Substitutions in a minibinder against a Chloroflexota hydrogenase

The binder covered a surface made up of the target's C-terminal helix, a neighbouring strand and the loops around them. Arginines and leucines lie side by side on that helix, giving it both charged and hydrophobic patches. The target was a hydrogenase from Chloroflexota, or possibly one domain of it, and the binder was an 88-residue miniprotein. All structures and effects described here came from prediction rather than measurement, and real binding may differ.

Target sequence: MSKEVATDFLIIGYGNPLRHDDGAGPRVAEIVASWRLPNVRAISAHQLTPELTDALASAEVVIFVDARRTDPHAQPPADVTFTAIGAAEDRAGAADTHTSDPRRLLALTQRLYGRCPQAWLVSVPGVDFDFGESLSERARQGVEVALRRIRLLFTSR

Starting binder: MEVEIKFPKGTTLEQIIEKLREKAREYLGEDIEIEKDLGTSHLKKLKEPVIVKGIPSRDPNSLVFFVFDPNGETILATFEAKKLKKSQ

Here is the predicted structure of the unmutated complex.
Amino acid sequence: MSKEVATDFLIIGYGNPLRHDDGAGPRVAEIVASWRLPNVRAISAHQLTPELTDALASAEVVIFVDARRTDPHAQPPADVTFTAIGAAEDRAGAADTHTSDPRRLLALTQRLYGRCPQAWLVSVPGVDFDFGESLSERARQGVEVALRRIRLLFTSR
Amino acid sequence: MEVEIKFPKGTTLEQIIEKLREKAREYLGEDIEIEKDLGTSHLKKLKEPVIVKGIPSRDPNSLVFFVFDPNGETILATFEAKKLKKSQ
């Protein structure tokens, strides 16, 4: 039985906001939610879990947002990546099923609901993952870039 | 109207912007401004080719450009061209 699509865009920002820059994904989702746009849904999560498959099945497009560890001294500085991704069943084993891998979650959604959304992965560069709630300047700038690109995607036809 | 422009390795950011301004004028008219995101610093001089797709916005006075890697999989940057209002 196919799932009816109810949402144009679903934003899933994931990571641990108590670990400085690992909060970048949830921060993006929180800000998108504050835009109160019709047919846009935003979810902040600590990690990706199978319960998210219901929301995924209801969306035309999903944008996953996380942070990644980067070298604070890299030249040129690391940038936000914004990559089209698809469902992929990793043959590596069950240990990766509870890691934050959106490709596996998309594969699970396809299996359970017979469909999955078009998907993007936005990865914000982070330089500080110690205990703490504030984003570093690098991560804060990456959040700004991510939000701008996401908003433009929403407004393009 | 959708526009696709390929830029070879070695193209500078200034060359990209000028070409996008040219294309935006074809769509929006002469008085336009290009906005870029903060991530364009990595495009100062291209180390690999890119593909730029221009896509109409819901705002008829705006055209959005998405910069893609050569395989069309990663958005590397965005630009937005907006029609300027004539001064009084």
């Amino acid at each position: 039985m196919s799932k009816e699509v109810a949402t144009d865009f679903l934003i899933i920002g994931y990571g641990n906001p108590l670990r400085h820059d690992d909060g970048a994904g949830p921060r993006v989702a929180e800000i998108v939610a504050s835009w109160r746009l019709p047919n846009v849904r935003a979810i902040s999560a600590h990690q990706l879990t199978p319960e998210l498959t219901d929301a995924l099945a209801s969306a035309e497009v999903v944008i996953f947002v996380d942070a990644r560890r980067t070298d604070p001294h890299a030249q040129p500085p690391a940038d936000v990546t914004f990559t089209a991704i698809g469902a992929a069943e990793d043959r590596a084993g069950a240990a990766d099923t509870h890691t934050s891998d959106p490709r596996r979650l998309l594969a699970l959604t396809q299996r359970l609901y017979g469909r999955c959304p078009q998907a993007w992965l936005v990865s914000v560069p982070g330089v500080d993952f110690d205990f703490g709630e504030s984003l570093s300047e690098r991560a804060r700038q990456g959040v700004e870039v991510a939000l701008r690109r996401i908003r433009l995607l929403f407004t393009s036809r | 109207m959708e526009v696709e422009i390929k830029f070879p390795k070695g193209t500078t950011l200034e060359q990209i912007i000028e070409k996008l301004r040219e294309k935006a004028r074809e769509y929006l008219g002469e008085d336009i401004e290009i906005e870029k995101d903060l991530g364009t610093s990595h495009l100062k001089k291209l180390k690999e080719p890119v593909i730029v797709k221009g896509i109409p916005s819901r705002d008829p006075n705006s055209l959005v450009f998405f910069v893609f890697d050569p395989n069309g999989e990663t958005i590397l940057a965005t630009f937005e061209a907006k029609k300027l209002k004539k001064s009084q």

In the starting model, binder residues V64, F66, T78 and E80 gathered around target L152, while binder E35 and D37 paired with target R148 and R149. The binder loop from E73 to I75 ran along the target strand from F82 to A84. Each design below was made from the best one so far, called the baseline, and compared with it. All substitutions were in the binder.

1. E80→A shortened a strand residue that had rested against target L152. Predicted affinity was much lower, and the binder could no longer be placed reliably. Although glutamate is charged at its tip, its hydrocarbon stem can cover a leucine, and alanine was probably too short to do so.

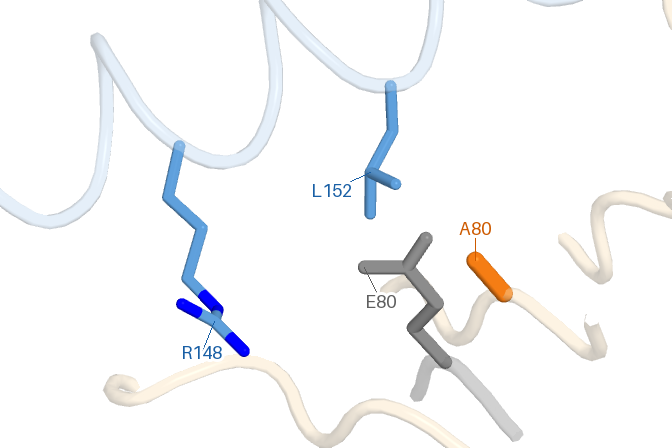
E80→A beside target R148 and L152, with the old side chain in gray, the new one in orange and target residues in blue. Only one of the repeated predictions is pictured each time, with dashes for its possible hydrogen bonds; the text counts only contacts that most of the models share.

2. F66→Q replaced an aromatic ring that lay across target L152, L153 and S156. This was expected to reduce affinity sharply. No dependable bound arrangement emerged, plausibly because a flexible, polar amide is a poor substitute for a broad nonpolar face against leucines.

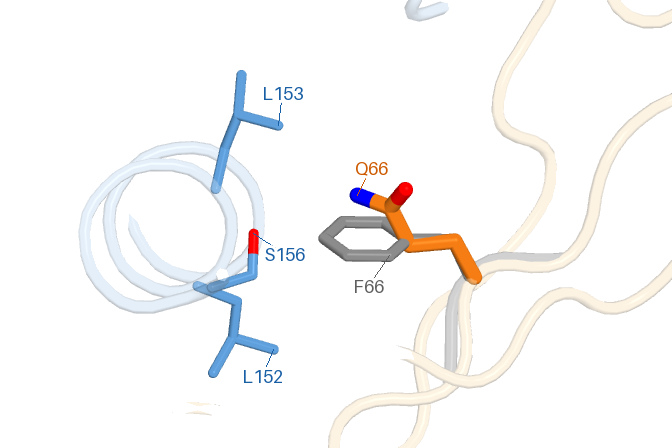
F66→Q with target L152, L153 and S156, the variant superimposed on the earlier design's pose.

3. L38→A, F66→Y and A77→D were made together. Binder L38 had grazed target E144 and V145, F66 had covered L152, L153 and S156, and A77 had been at the fringe of R149. The modelled interaction became far weaker, leaving the binder's position uncertain. A hydroxyl near the leucines, a trimmed hydrophobic side chain or a new charge in a strand could each have contributed, and their effects could not be separated.

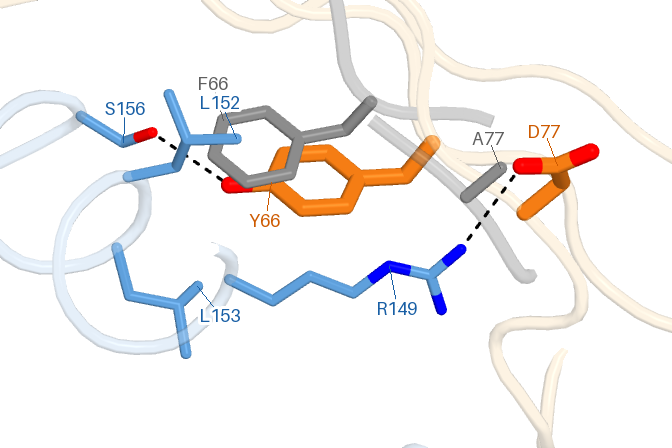
F66→Y and A77→D with target R149, L152, L153 and S156.

4. K36→R exchanged one positive side chain for another in a loop that had only slight contact with target R148. Predicted affinity was higher, and this design became the baseline. The backbone of binder R36 now formed a hydrogen bond with R148. Because that bond used the main chain, arginine probably helped indirectly, by favoring a suitable loop shape.

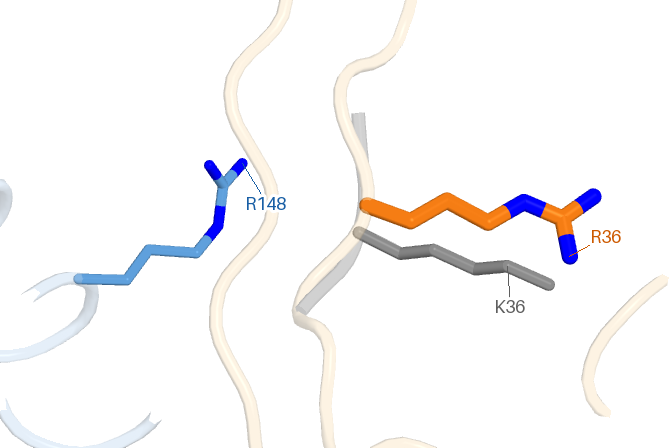
K36→R next to target R148.

5. H42→E altered a loop residue that had leaned on target P76 and D79 and hydrogen-bonded to the backbone of P77. The result was expected to be a weaker binder. E42 kept no lasting contact, perhaps because target D79 repelled it. Elsewhere, binder D37 gained a salt bridge with target R148, the T40 backbone bonded to D79, and F68 settled against W120. However, binder E35 lost its salt bridge and backbone hydrogen bond with target R148, and E80 lost a salt bridge with R151.

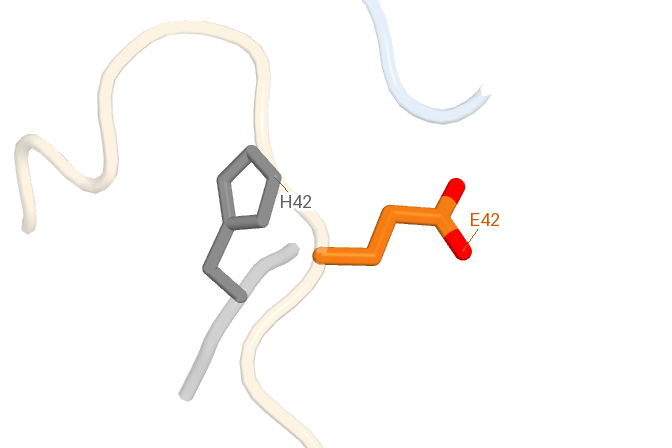
H42→E with the old binder superimposed on the new pose and no target residue near enough to draw.

6. T78→I put a larger, nonpolar side chain at a strand position that had sat against target R149 and L152. The modelled interface deteriorated severely, and no trustworthy placement remained. Isoleucine might seem a natural partner for leucine, but the space may have been too tight for it, or threonine's hydroxyl may have suited the neighbouring arginine.

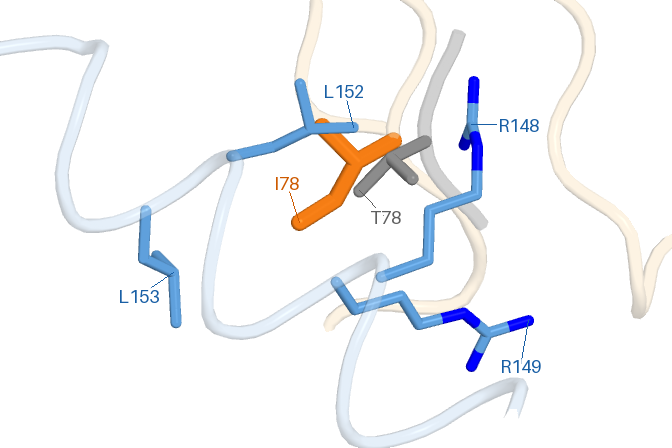
T78→I among target R148, R149, L152 and L153.

7. I75→P changed a residue that had shared a main-chain hydrogen bond with target F82 and nestled against F82 and W120. Predicted affinity was lower. The binder adopted a different pose, in which P75 touched target P50 and L112 and made a main-chain bond with E51. Proline restricts the backbone and lacks an amide hydrogen, so it probably disrupted the original pairing with the target strand.

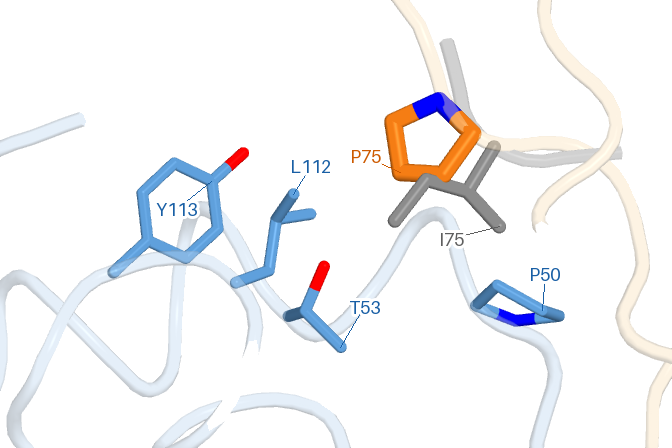
I75→P with target P50, T53, L112 and Y113, the old binder superimposed on the new pose.

8. I75→H tried a polar ring in place of the same isoleucine, which had lain against target F82 and W120. This was expected to reduce affinity greatly, and the model settled on no convincing complex. Histidine can make ordinary backbone hydrogen bonds, so the result suggested that isoleucine's shape and hydrophobicity also mattered beside these aromatic residues.

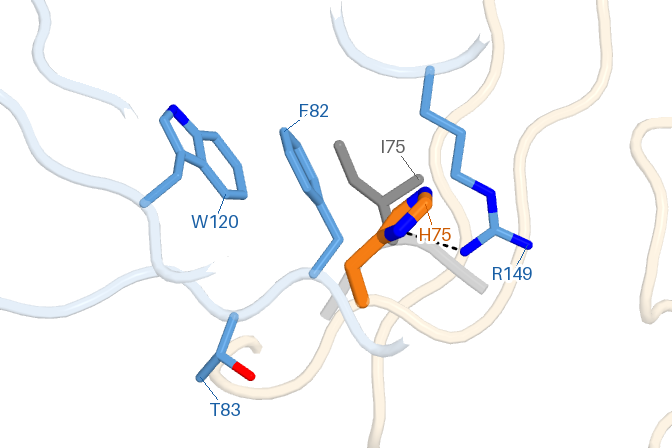
I75→H with target F82, T83, W120 and R149.

9. E35→A removed a carboxylate from a strand residue that had held target R148 through a salt bridge and a backbone hydrogen bond. The modelled interaction weakened drastically, with no well-defined docking position. Loss of the charge pairing was the likeliest cause, since alanine offers nothing to balance an arginine.

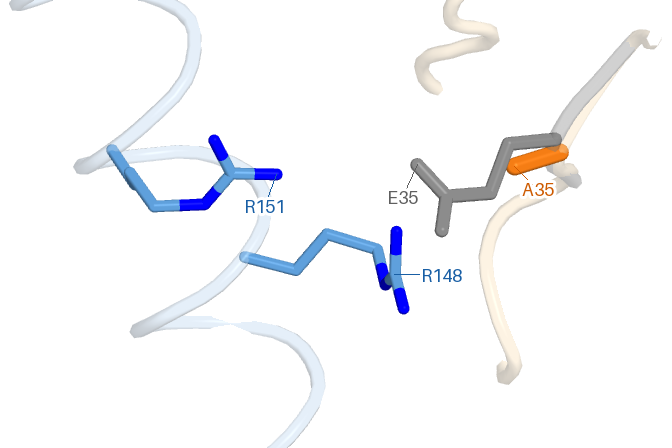
E35→A near target R148 and R151.

10. R36→V placed a short, branched side chain on the residue whose backbone had bonded to target R148. The design was expected to be a weaker binder. V36 made no consistent contact with the target. Valine has the same backbone bonding groups as lysine and arginine, so the differences among them probably reflected how each shaped the loop.

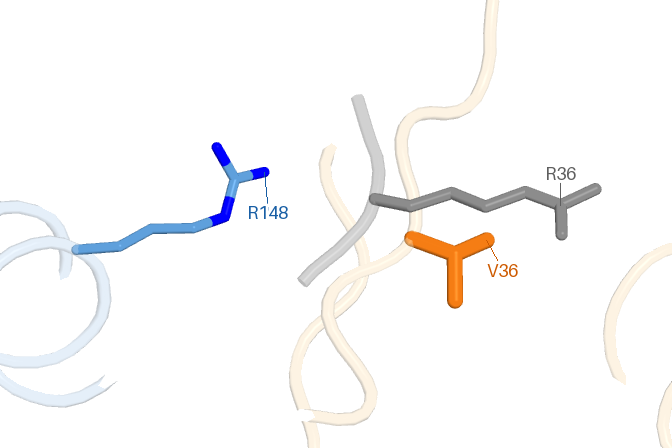
R36→V next to target R148.

11. L76→D introduced a negative charge at a strand position whose backbone had hydrogen-bonded to target R149. Predicted affinity fell steeply, and the bound orientation became unreliable. The nearby arginine was evidently not enough to make an acid favorable. Aspartate is a poor strand former and may have unsettled the backbone that made the bond.

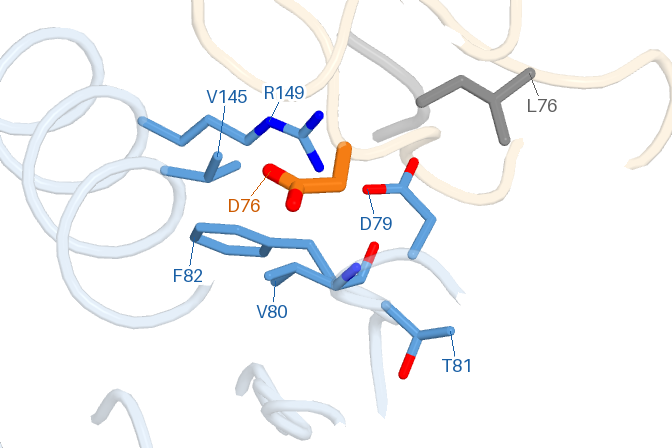
L76→D with target D79, V80, T81, F82, V145 and R149, the variant superimposed on the earlier design's pose.

12. F68→Y added a hydroxyl to a ring that had only brushed target W120. The modelled interface deteriorated markedly. Y68 made fuller contact with W120, and binder R58 gained a salt bridge with target D8, but binder E35 lost both its salt bridge and its backbone bond with target R148. Accommodating the tyrosine may have shifted the binder away from that arginine, so a closer local fit came at a cost elsewhere.

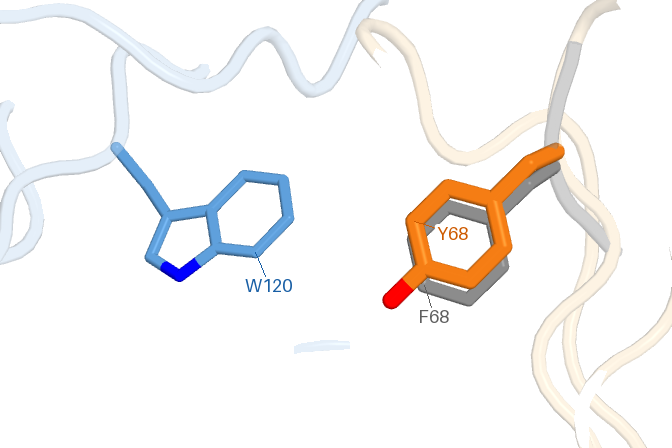
F68→Y beside target W120.

13. G39→N added a side chain to a binder loop position that had been in marginal contact with target D79, V145 and R149. Predicted affinity was much higher, and the design took over as the baseline. Binder N39 hydrogen-bonded to target D79, and the adjacent L38 now lay against target E144, V145 and R148. The new bond, together with the loss of glycine's flexibility, probably held the loop where L38 could reach the helix. Binder E35 gave up its backbone bond with target R148, H42 its packing against D79, and E80 its salt bridge with R151, so these contacts appeared dispensable in this arrangement.

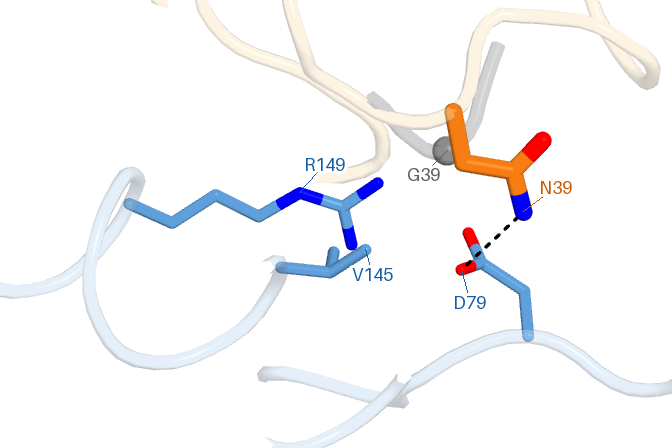
G39→N with target D79, V145 and R149.

14. N39→D swapped amide for carboxylate on the binder residue that had bonded to target D79. This was expected to reduce affinity substantially. D39 maintained no stable contact. The two side chains are almost the same size, which pointed to chemistry as the cause: asparagine can donate a hydrogen bond to D79, whereas aspartate would repel it.

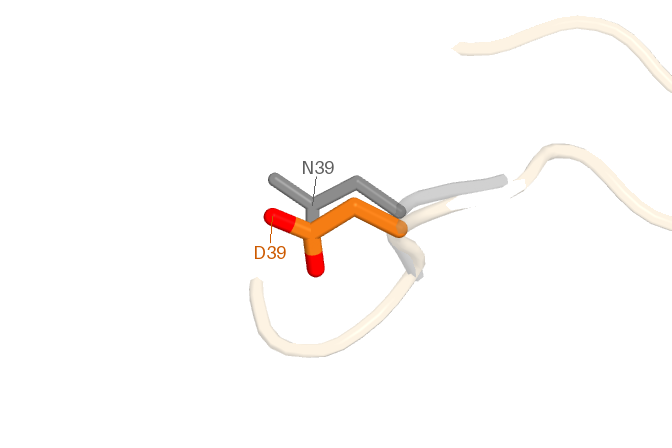
N39→D with the old binder superimposed on the new pose and no target residue within drawing distance.

15. S41→T, E73→N and T74→N were combined. Binder S41 had skimmed target P76, E73 had made a main-chain bond with A84, and T74 had hydrogen-bonded to T83. The modelled interaction grew stronger, and all three substitutions were carried into the baseline. Each new residue kept the same contact as its predecessor, so the contacts did not explain the gain, and no single substitution could be credited.

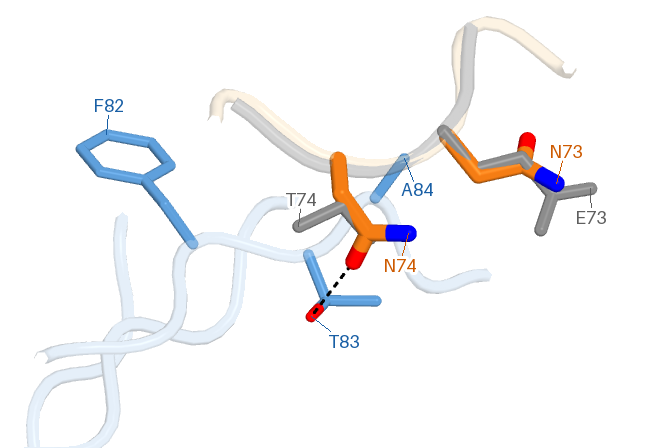
E73→N and T74→N along target F82, T83 and A84.

16. L38→E, N73→S and L76→R were introduced at once. Binder L38 had rested on target E144, V145 and R148, N73 had paired with the backbone of A84, and the L76 backbone had bonded to R149. This design was expected to be a far weaker binder, and its placement was unresolved. Binder E38 would bring an acid near target E144, and R76 a positive charge near R149. Either could have been unfavorable, but neither was separated from the other or from N73→S.

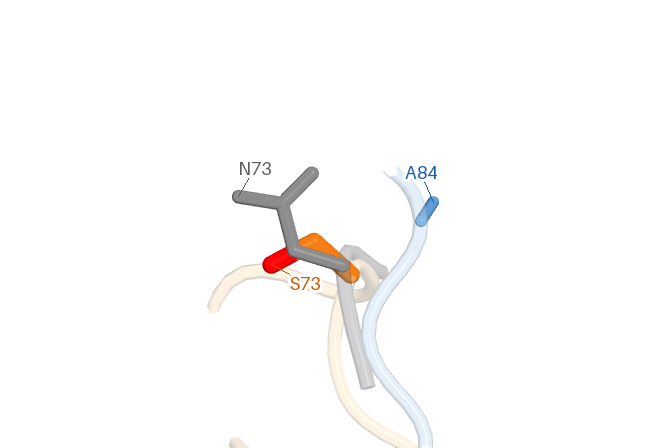
N73→S beside target A84.

The best design overall was design 15, which carried K36→R, G39→N, S41→T, E73→N and T74→N. Its predicted affinity was much higher than that of the starting binder, and its interface was modelled with confidence.

Final binder: MEVEIKFPKGTTLEQIIEKLREKAREYLGEDIEIERDLNTTHLKKLKEPVIVKGIPSRDPNSLVFFVFDPNGNNILATFEAKKLKKSQ

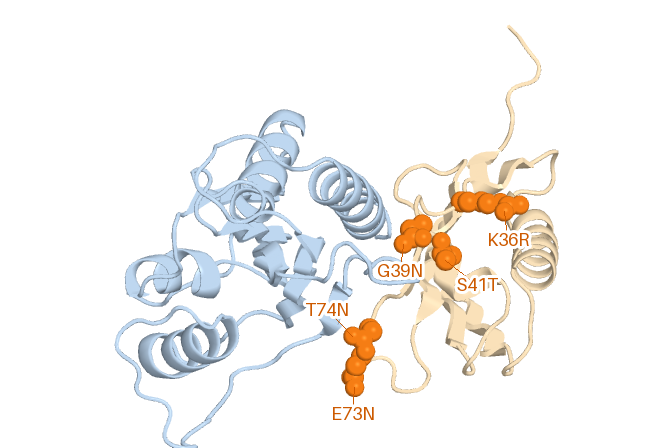
The whole final complex, with the target in pale blue, the binder in pale orange and side chains that differ from the start as orange spheres.

On the target helix, the predictions favored keeping the cover over L152 and its neighbours: a nonpolar ring at binder position 66, a small threonine at 78 and a long side chain such as glutamate at 80. The target's arginines were matched by acids, with binder E35 paired to R148 and D37 to R149, although D37 was never varied. In the adjoining binder loop, arginine was preferred at 36, probably for an indirect reason, and a neutral hydrogen-bond donor at 39 suited target D79 while binder L38 packed on the helix.

Along the target strand, the predictions favored main-chain pairing through binder positions 73 and 75, a polar residue at 74 facing target T83, and a branched hydrophobic side chain at 75 against F82 and W120. They argued against acids at binder positions 39, 42 and 76, proline or histidine at 75, glutamine at 66, alanine at 35 or 80, and valine at 36. Even modest extra bulk at 68 or 78 was predicted to be costly, and the gains came from substitutions in the binder's loops.